The target is an XRE family transcriptional regulator.

Target sequence: MSEPAPSLDLHLKVRTAFVGKGTSLRGWCMENGVPPQNARDVLIGRWNGPKGQALRRRLLKAAGLSASA

Starting nanobody, numbered sequentially along the chain: QVQLQESGGGLVQPGGSLRLSCAASGRTFSIYAGSWFRQAPGKEREFVAVALWLLGKTFYADSVQGRFTVSRDDAKNTVYLQMNSLKPEDTAVYYCAIIRLVSDDSLGQYWGQGTQVTVSA

This is the structural model for those sequences.
């Protein structure tokens, strides 16, 4: 399983993935009870504790970016 | 400032093929994703396909899997939808959407006007 590093580039990739599928990162966040600032912070690395890392993995999976088994 | 021109639609017999084009006019810019949607009369617009070029991934609706292919020509800022083995159920107005970076923190999604595809004996 590949774990991409947090960055502005990762944030861009995740946003692009959601919009390309007909939704948005913000839309996903609102539907899933996640503050959009928290999603941004974990993707860019401003929040990187254990709960932040778990949220980042959840976002990557939802976006289709995690390595799938 | 982005204008999309869809083309390639028309009338075709079942089993036939069409290639739709979606050309983005204006200056060169980064296209991160290209999507195709369709809307049949009396139905909601539905997802057909997306190519996520930042990810190197392409996804298709189950109903078109194996028959449709999305591609692009980077030099022409053009997205294509190759439609093979067409069925009457594929009859719809087909819409192209592209995604590009508008600012550091925002993406823009731009839609074409649609092109009619009719599959009829």

All structures and binding outcomes here are computed predictions, and none has been tested experimentally.

The first mutant changed the nanobody's Phe59 to Tyr in CDR2 and Asp105 to Pro in CDR3. The starting design had no reliable docking position, so neither residue had known partners. Predicted affinity decreased. The mutant could not be placed reliably either, leaving no contacts to explain why.

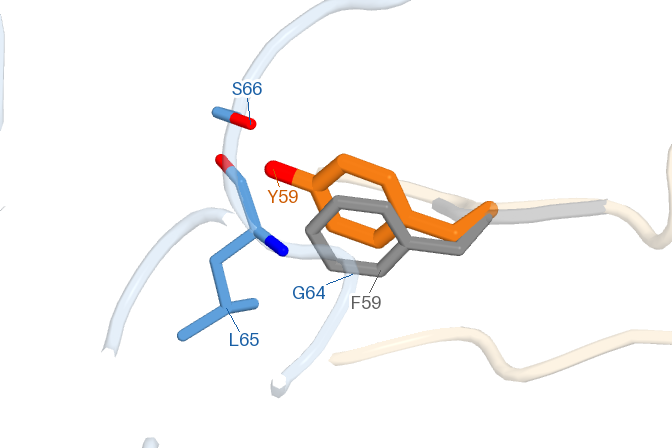
Phe59 to Tyr near Gly64, Leu65 and Ser66, with the old side chain gray, the new one orange and target residues blue. In every panel, a dashed line is a polar contact in that particular model; a bond that most other predictions lack is treated as absent in the text.

Ala33 to Thr in CDR1 and Leu101 to Ser in CDR3 were tried on the same starting design. The calculation disfavored them, and the binding mode remained unresolved.

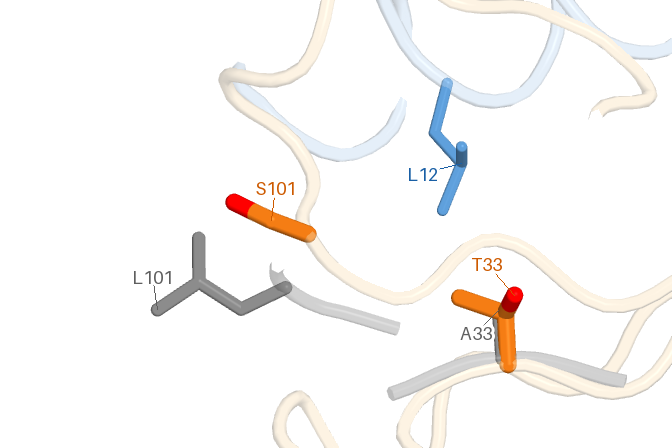
Ala33 to Thr and Leu101 to Ser, with target Leu12.

Asp104 to Tyr, alone, replaced a CDR3 acid with an aromatic ring. It was expected to reduce affinity. Again there was no trustworthy complex to interpret.

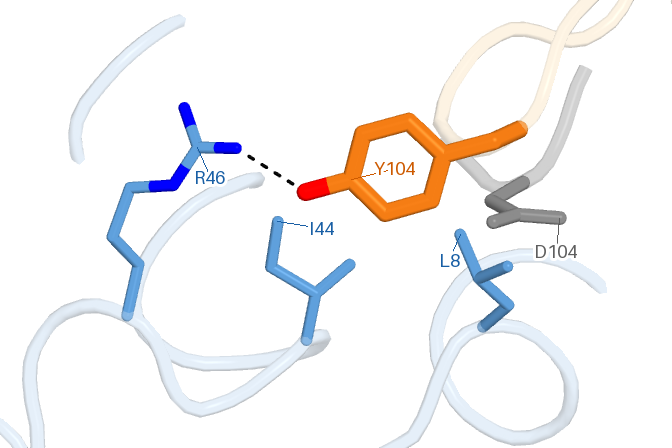
Asp104 to Tyr, with target Leu8, Ile44 and Arg46.

Next came Phe29 to Ser in CDR1 with Asp104 to Ser, still on the starting design. This mutant came out ahead in the prediction and became the current lead. It docked in a defined position, although neither serine made steady contact with the target. The benefit may have been indirect, perhaps through loop shape, and cannot be assigned to either edit.

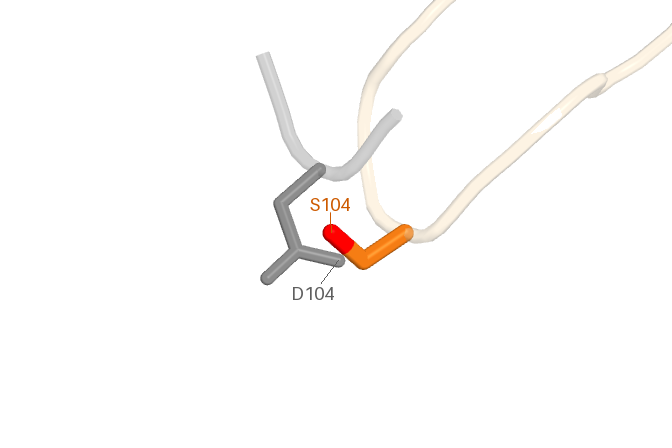
Close-up of Asp104 to Ser.

Tyr32 to Trp and Ile99 to Tyr enlarged two side chains. In the current lead, Tyr32 of CDR1 grazed the target's Leu12 and Thr16, while Ile99 of CDR3 rested on its Thr16 and Val19. Predicted affinity fell sharply. The complex was no longer well defined, suggesting that one or both rings were too bulky for this helical surface.

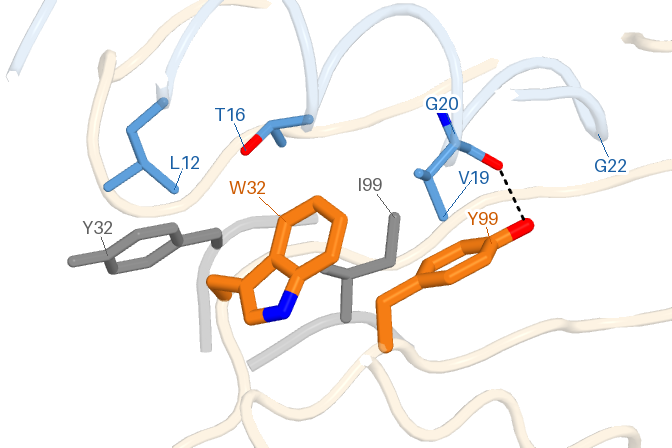
Ile99 to Tyr and Tyr32 to Trp, with target Leu12, Thr16, Val19, Gly20 and Gly22.

Another mutant paired Tyr32 to Leu with Lys57 to Trp, at a CDR2 position that brushed the target's Gly64, Leu65 and Ser66. The pair was expected to hurt. Leu32 settled on target Leu12 and Trp57 on Leu65, but the binder's Leu55 lost Leu65, and its Leu107 left Leu12 and Thr16 for Val19. The new hydrophobic contacts seem to have come at the cost of existing ones.

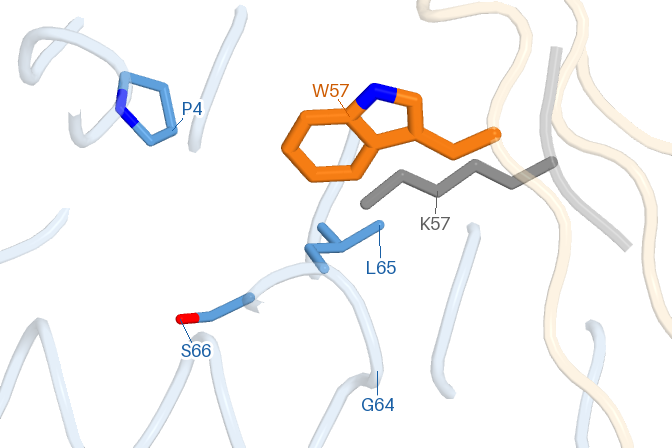
Lys57 to Trp, with target Pro4, Gly64, Leu65 and Ser66.

Leu54 to Phe and Gly56 to Asp both fell in CDR2. Leu54 lay against the target's Lys13, and Gly56 had no regular partner. Predicted affinity increased, and both edits entered the current lead. Phe54 spanned target Lys13, Thr16 and Leu65, while Asp56 made no lasting contact. The binder's Tyr32 also gained a hydrogen bond to Asp9 and packing on Lys13 and Thr16, though hydrogen bonds to Gly20 and Arg15 were lost elsewhere. The broad ring is a plausible contributor, but it was not tested alone.

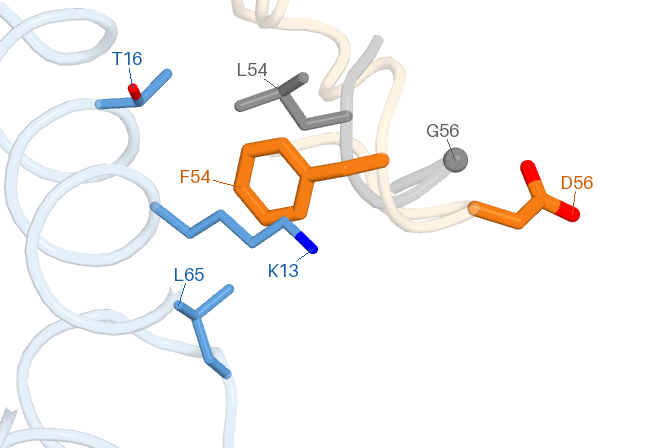
Leu54 to Phe and Gly56 to Asp, with target Lys13, Thr16 and Leu65.

Staying in CDR2, Trp53 to Arg came with Leu55 to Thr. Trp53 had no consistent contact, whereas Leu55 leaned on the target's Met1 and Leu65. Predicted affinity was essentially unchanged, and the current lead stayed. Arg53 found no partner, and Thr55 only skimmed Leu65. The binder's Asp105 gained a salt bridge and a backbone hydrogen bond to Arg15, perhaps offsetting Tyr32's loss of Asp9 and Lys13.

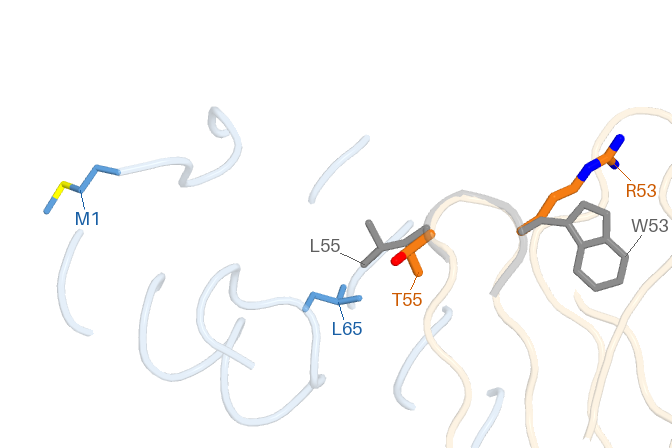
Leu55 to Thr and Trp53 to Arg, with target Met1 and Leu65.

Phe59 to Tyr returned, now with Asp105 to Thr. Phe59 sat against the target's Lys21 and Gly64, and Asp105 formed a salt bridge with its Arg40. The calculation rated this mutant about level, so it was not kept. Tyr59 preserved the packing and added a hydrogen bond to the Gly64 backbone, while Thr105 only brushed Leu8, Leu12 and Arg15. Gains and losses may have cancelled.

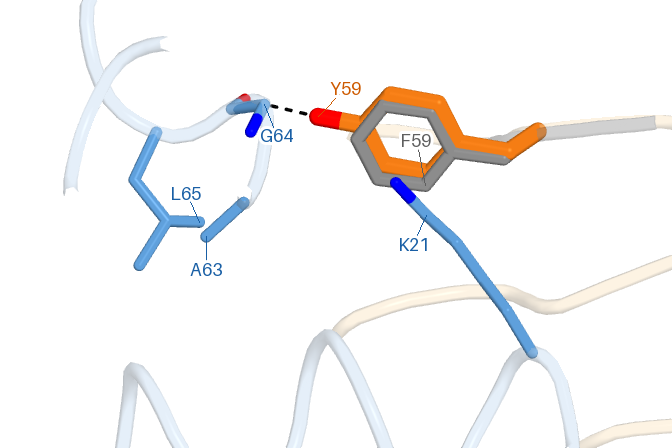
Phe59 to Tyr, with target Lys21, Ala63, Gly64 and Leu65.

Trp53 to Arg was then combined with Leu101 to Val, shortening a side chain that touched the target's Leu12. The calculation favored the pair, which joined the current lead. Val101 still met Leu12, and Arg53 still had no steady partner. The backbone of the binder's Asp105 hydrogen-bonded to Arg15, as in the earlier Arg53 mutant. A small loop adjustment may have helped, but neither edit can claim the credit alone.

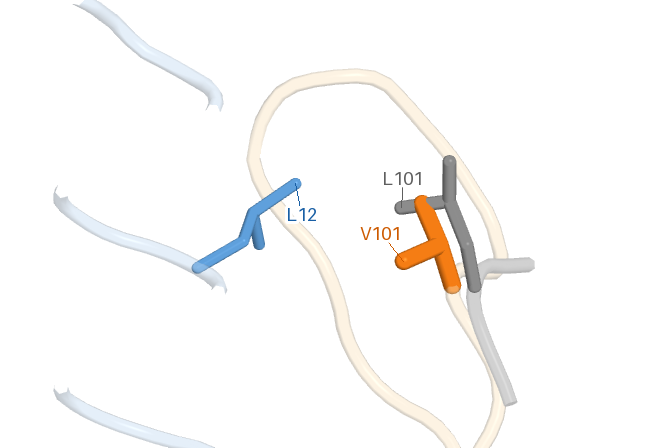
Leu101 to Val, with target Leu12.

Tyr32 to Asn was tested with Ser104 to Glu. Tyr32 hydrogen-bonded to the target's Asp9 and lay along Lys13 and Thr16, while Ser104 now grazed Leu8 and Leu12. This mutant came out behind in the prediction. Asn32 kept only Thr16, probably being too short to reach Asp9. Glu104 pressed against Leu8, a hydrophobic partner with little to offer a charge.

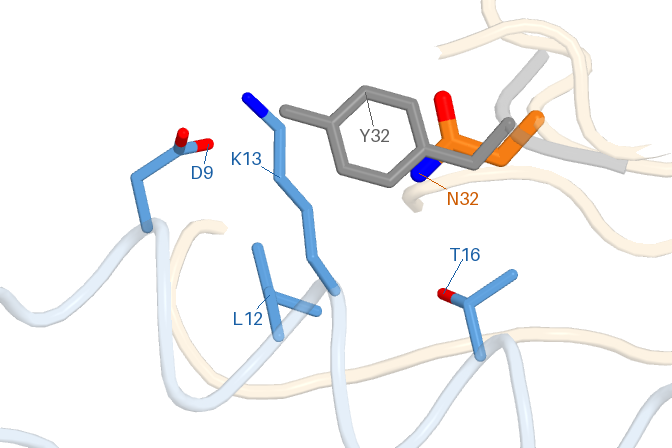
Tyr32 to Asn, with target Asp9, Leu12, Lys13 and Thr16.

Leu52 to Ser altered a single CDR2 residue, which sat on the target's Ala17. It was expected to reduce affinity greatly. The mutant had no dependable docking position. A small polar side chain probably could not replace leucine's hydrophobic bulk, whether against the target or in supporting the loop.

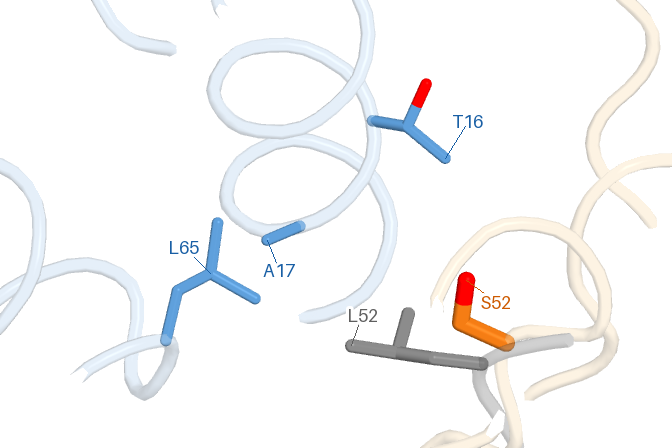
Leu52 to Ser, with target Thr16, Ala17 and Leu65.

Val50 to Leu, also alone, lengthened a CDR2 side chain resting on the target's Gly20. The edit was expected to enhance affinity and was carried into the current lead. Leu50 covered Ala17, Gly20 and Lys21. Glycine and alanine leave room on a helix surface, and leucine apparently filled it well enough to outweigh looser packing by the binder's Tyr32, Leu52 and Leu55.

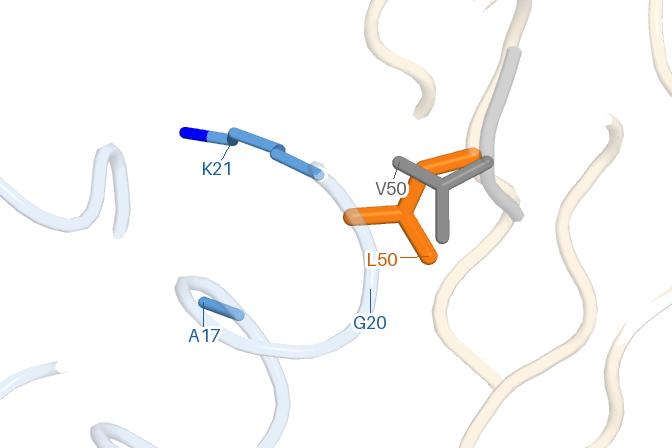
Val50 to Leu, with target Ala17, Gly20 and Lys21.

Tyr32 to Trp reappeared alongside Leu52 to Pro. Tyr32 held the target's Asp9 and Lys13, while Leu52 now lightly touched Thr16, Ala17 and Leu65. The pair was strongly disfavored by the calculation. No reliable complex emerged. Tryptophan lacks the hydroxyl that likely reached Asp9, and proline could have distorted CDR2, so either may have been responsible.

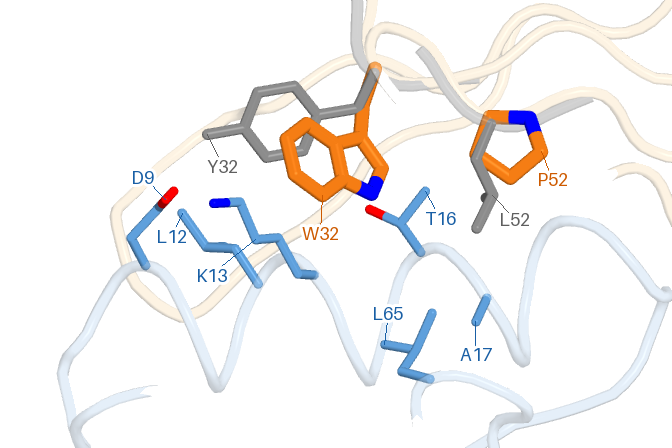
Tyr32 to Trp and Leu52 to Pro, with target Asp9, Leu12, Lys13, Thr16, Ala17 and Leu65.

Phe54 to Ser and Phe59 to Leu replaced the rings lying, respectively, on the target's Lys13, Thr16 and Leu65 and on its Lys21 and Gly64. Predicted affinity dropped steeply. Ser54 barely reached Lys13, and Leu59 retained only Gly64. The binder's Leu50 also lost Lys21, and its Lys57 lost a hydrogen bond to the Gly64 backbone. The smaller side chains probably left too much surface uncovered.

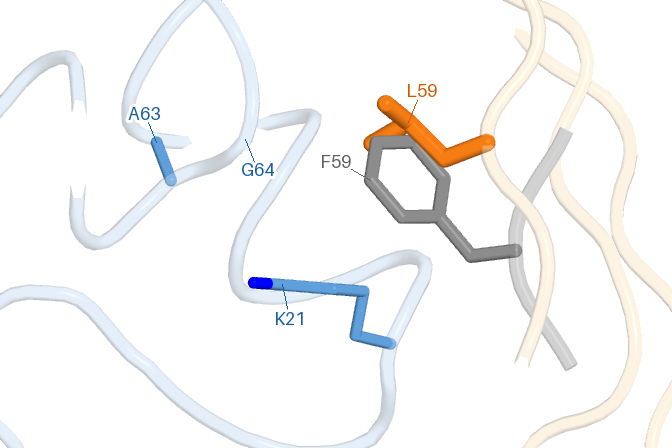
Phe59 to Leu, with target Lys21, Ala63 and Gly64.

Phe54 to Asn was paired with Leu55 to Trp, moving the ring to a neighbor that only skimmed the target's Leu65. The mutant finished far behind in the prediction. Trp55 spread over target Pro4, Leu10, Lys13 and Leu65, but Asn54 merely brushed Lys13, and the binder's Tyr32 no longer packed there. A ring at 55 apparently could not stand in for one at 54.

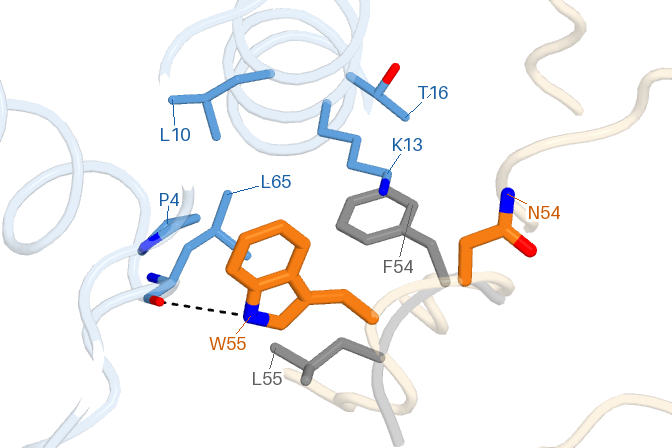
Leu55 to Trp and Phe54 to Asn, with target Pro4, Leu10, Lys13, Thr16 and Leu65.

Leu50 to Ile and Ile99 to Val kept both positions aliphatic. Leu50 touched the target's Ala17, Gly20 and Lys21, and Ile99 its Thr16 and Val19. The edits were expected to hurt considerably. Val99 kept its partners, but Ile50 lost Ala17. Isoleucine branches close to the backbone, like the original valine, and may fit less well than leucine. Shortening residue 99 could also have mattered.

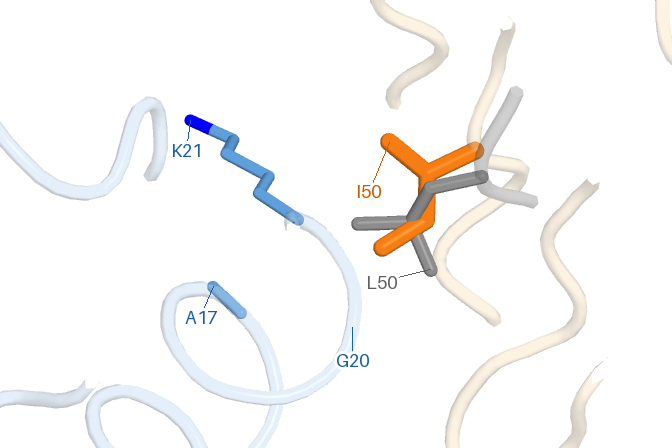
Leu50 to Ile, with target Ala17, Gly20 and Lys21.

Phe54 to Asn was also combined with Gln109 to Val, at a CDR3 position that grazed the target's Val19. Predicted affinity decreased markedly. The docking became uncertain, consistent with a need for hydrophobic bulk at 54, although Val109 may have contributed.

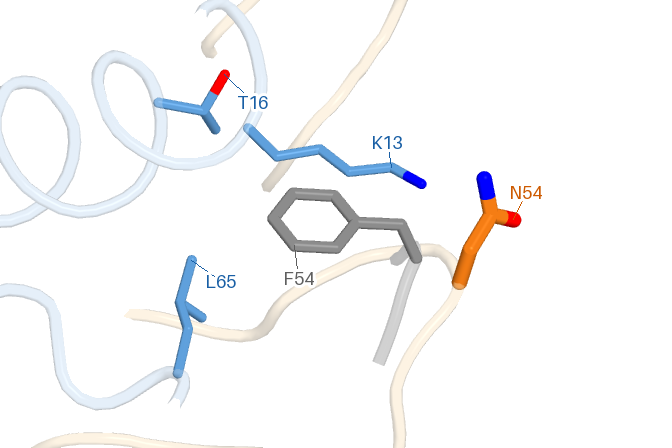
Phe54 to Asn, with target Lys13, Thr16 and Leu65.

The best design overall carried Phe29 to Ser, Val50 to Leu, Trp53 to Arg, Leu54 to Phe, Gly56 to Asp, Leu101 to Val and Asp104 to Ser. It was predicted to bind far better than the start, with a well-defined interface.

Final sequence: QVQLQESGGGLVQPGGSLRLSCAASGRTSSIYAGSWFRQAPGKEREFVALALRFLDKTFYADSVQGRFTVSRDDAKNTVYLQMNSLKPEDTAVYYCAIIRVVSSDSLGQYWGQGTQVTVSA

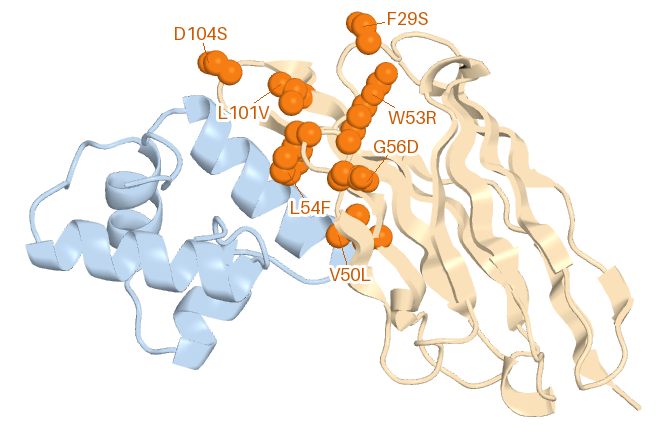
The final complex, with the target pale blue, the binder pale orange and the changed side chains as orange spheres.

The predictions favor a binder that covers the target's helix from Asp9 to Lys21, and the nearby Gly64 and Leu65, with well-fitted hydrophobic side chains. The clearest preferences, each from a single edit, are leucine over valine at binder position 50, across Ala17, Gly20 and Lys21, and leucine over serine at 52. Paired edits point to phenylalanine at 54, over Lys13, Thr16 and Leu65, and an aromatic ring at 59, against Lys21 and Gly64. Framework residues Phe37 and Phe47 also meet Lys21, while the aliphatic Ile99, Val101 and Leu107 together cover Leu12, Arg15, Thr16 and Val19.

Hydrogen bonds complete the modelled interface: the binder's Tyr32 to Asp9, Ser35 and Lys57 to the backbones of Gly20 and Gly64, and the Asp105 backbone to Arg15. The predictions argue against small polar residues at 52 or 54 and, less directly, against replacing Tyr32, putting isoleucine at 50 or adding a ring at 99. Tryptophan at 55 or 57 made new contacts, but only in mutants that lost existing ones and were predicted to bind more weakly.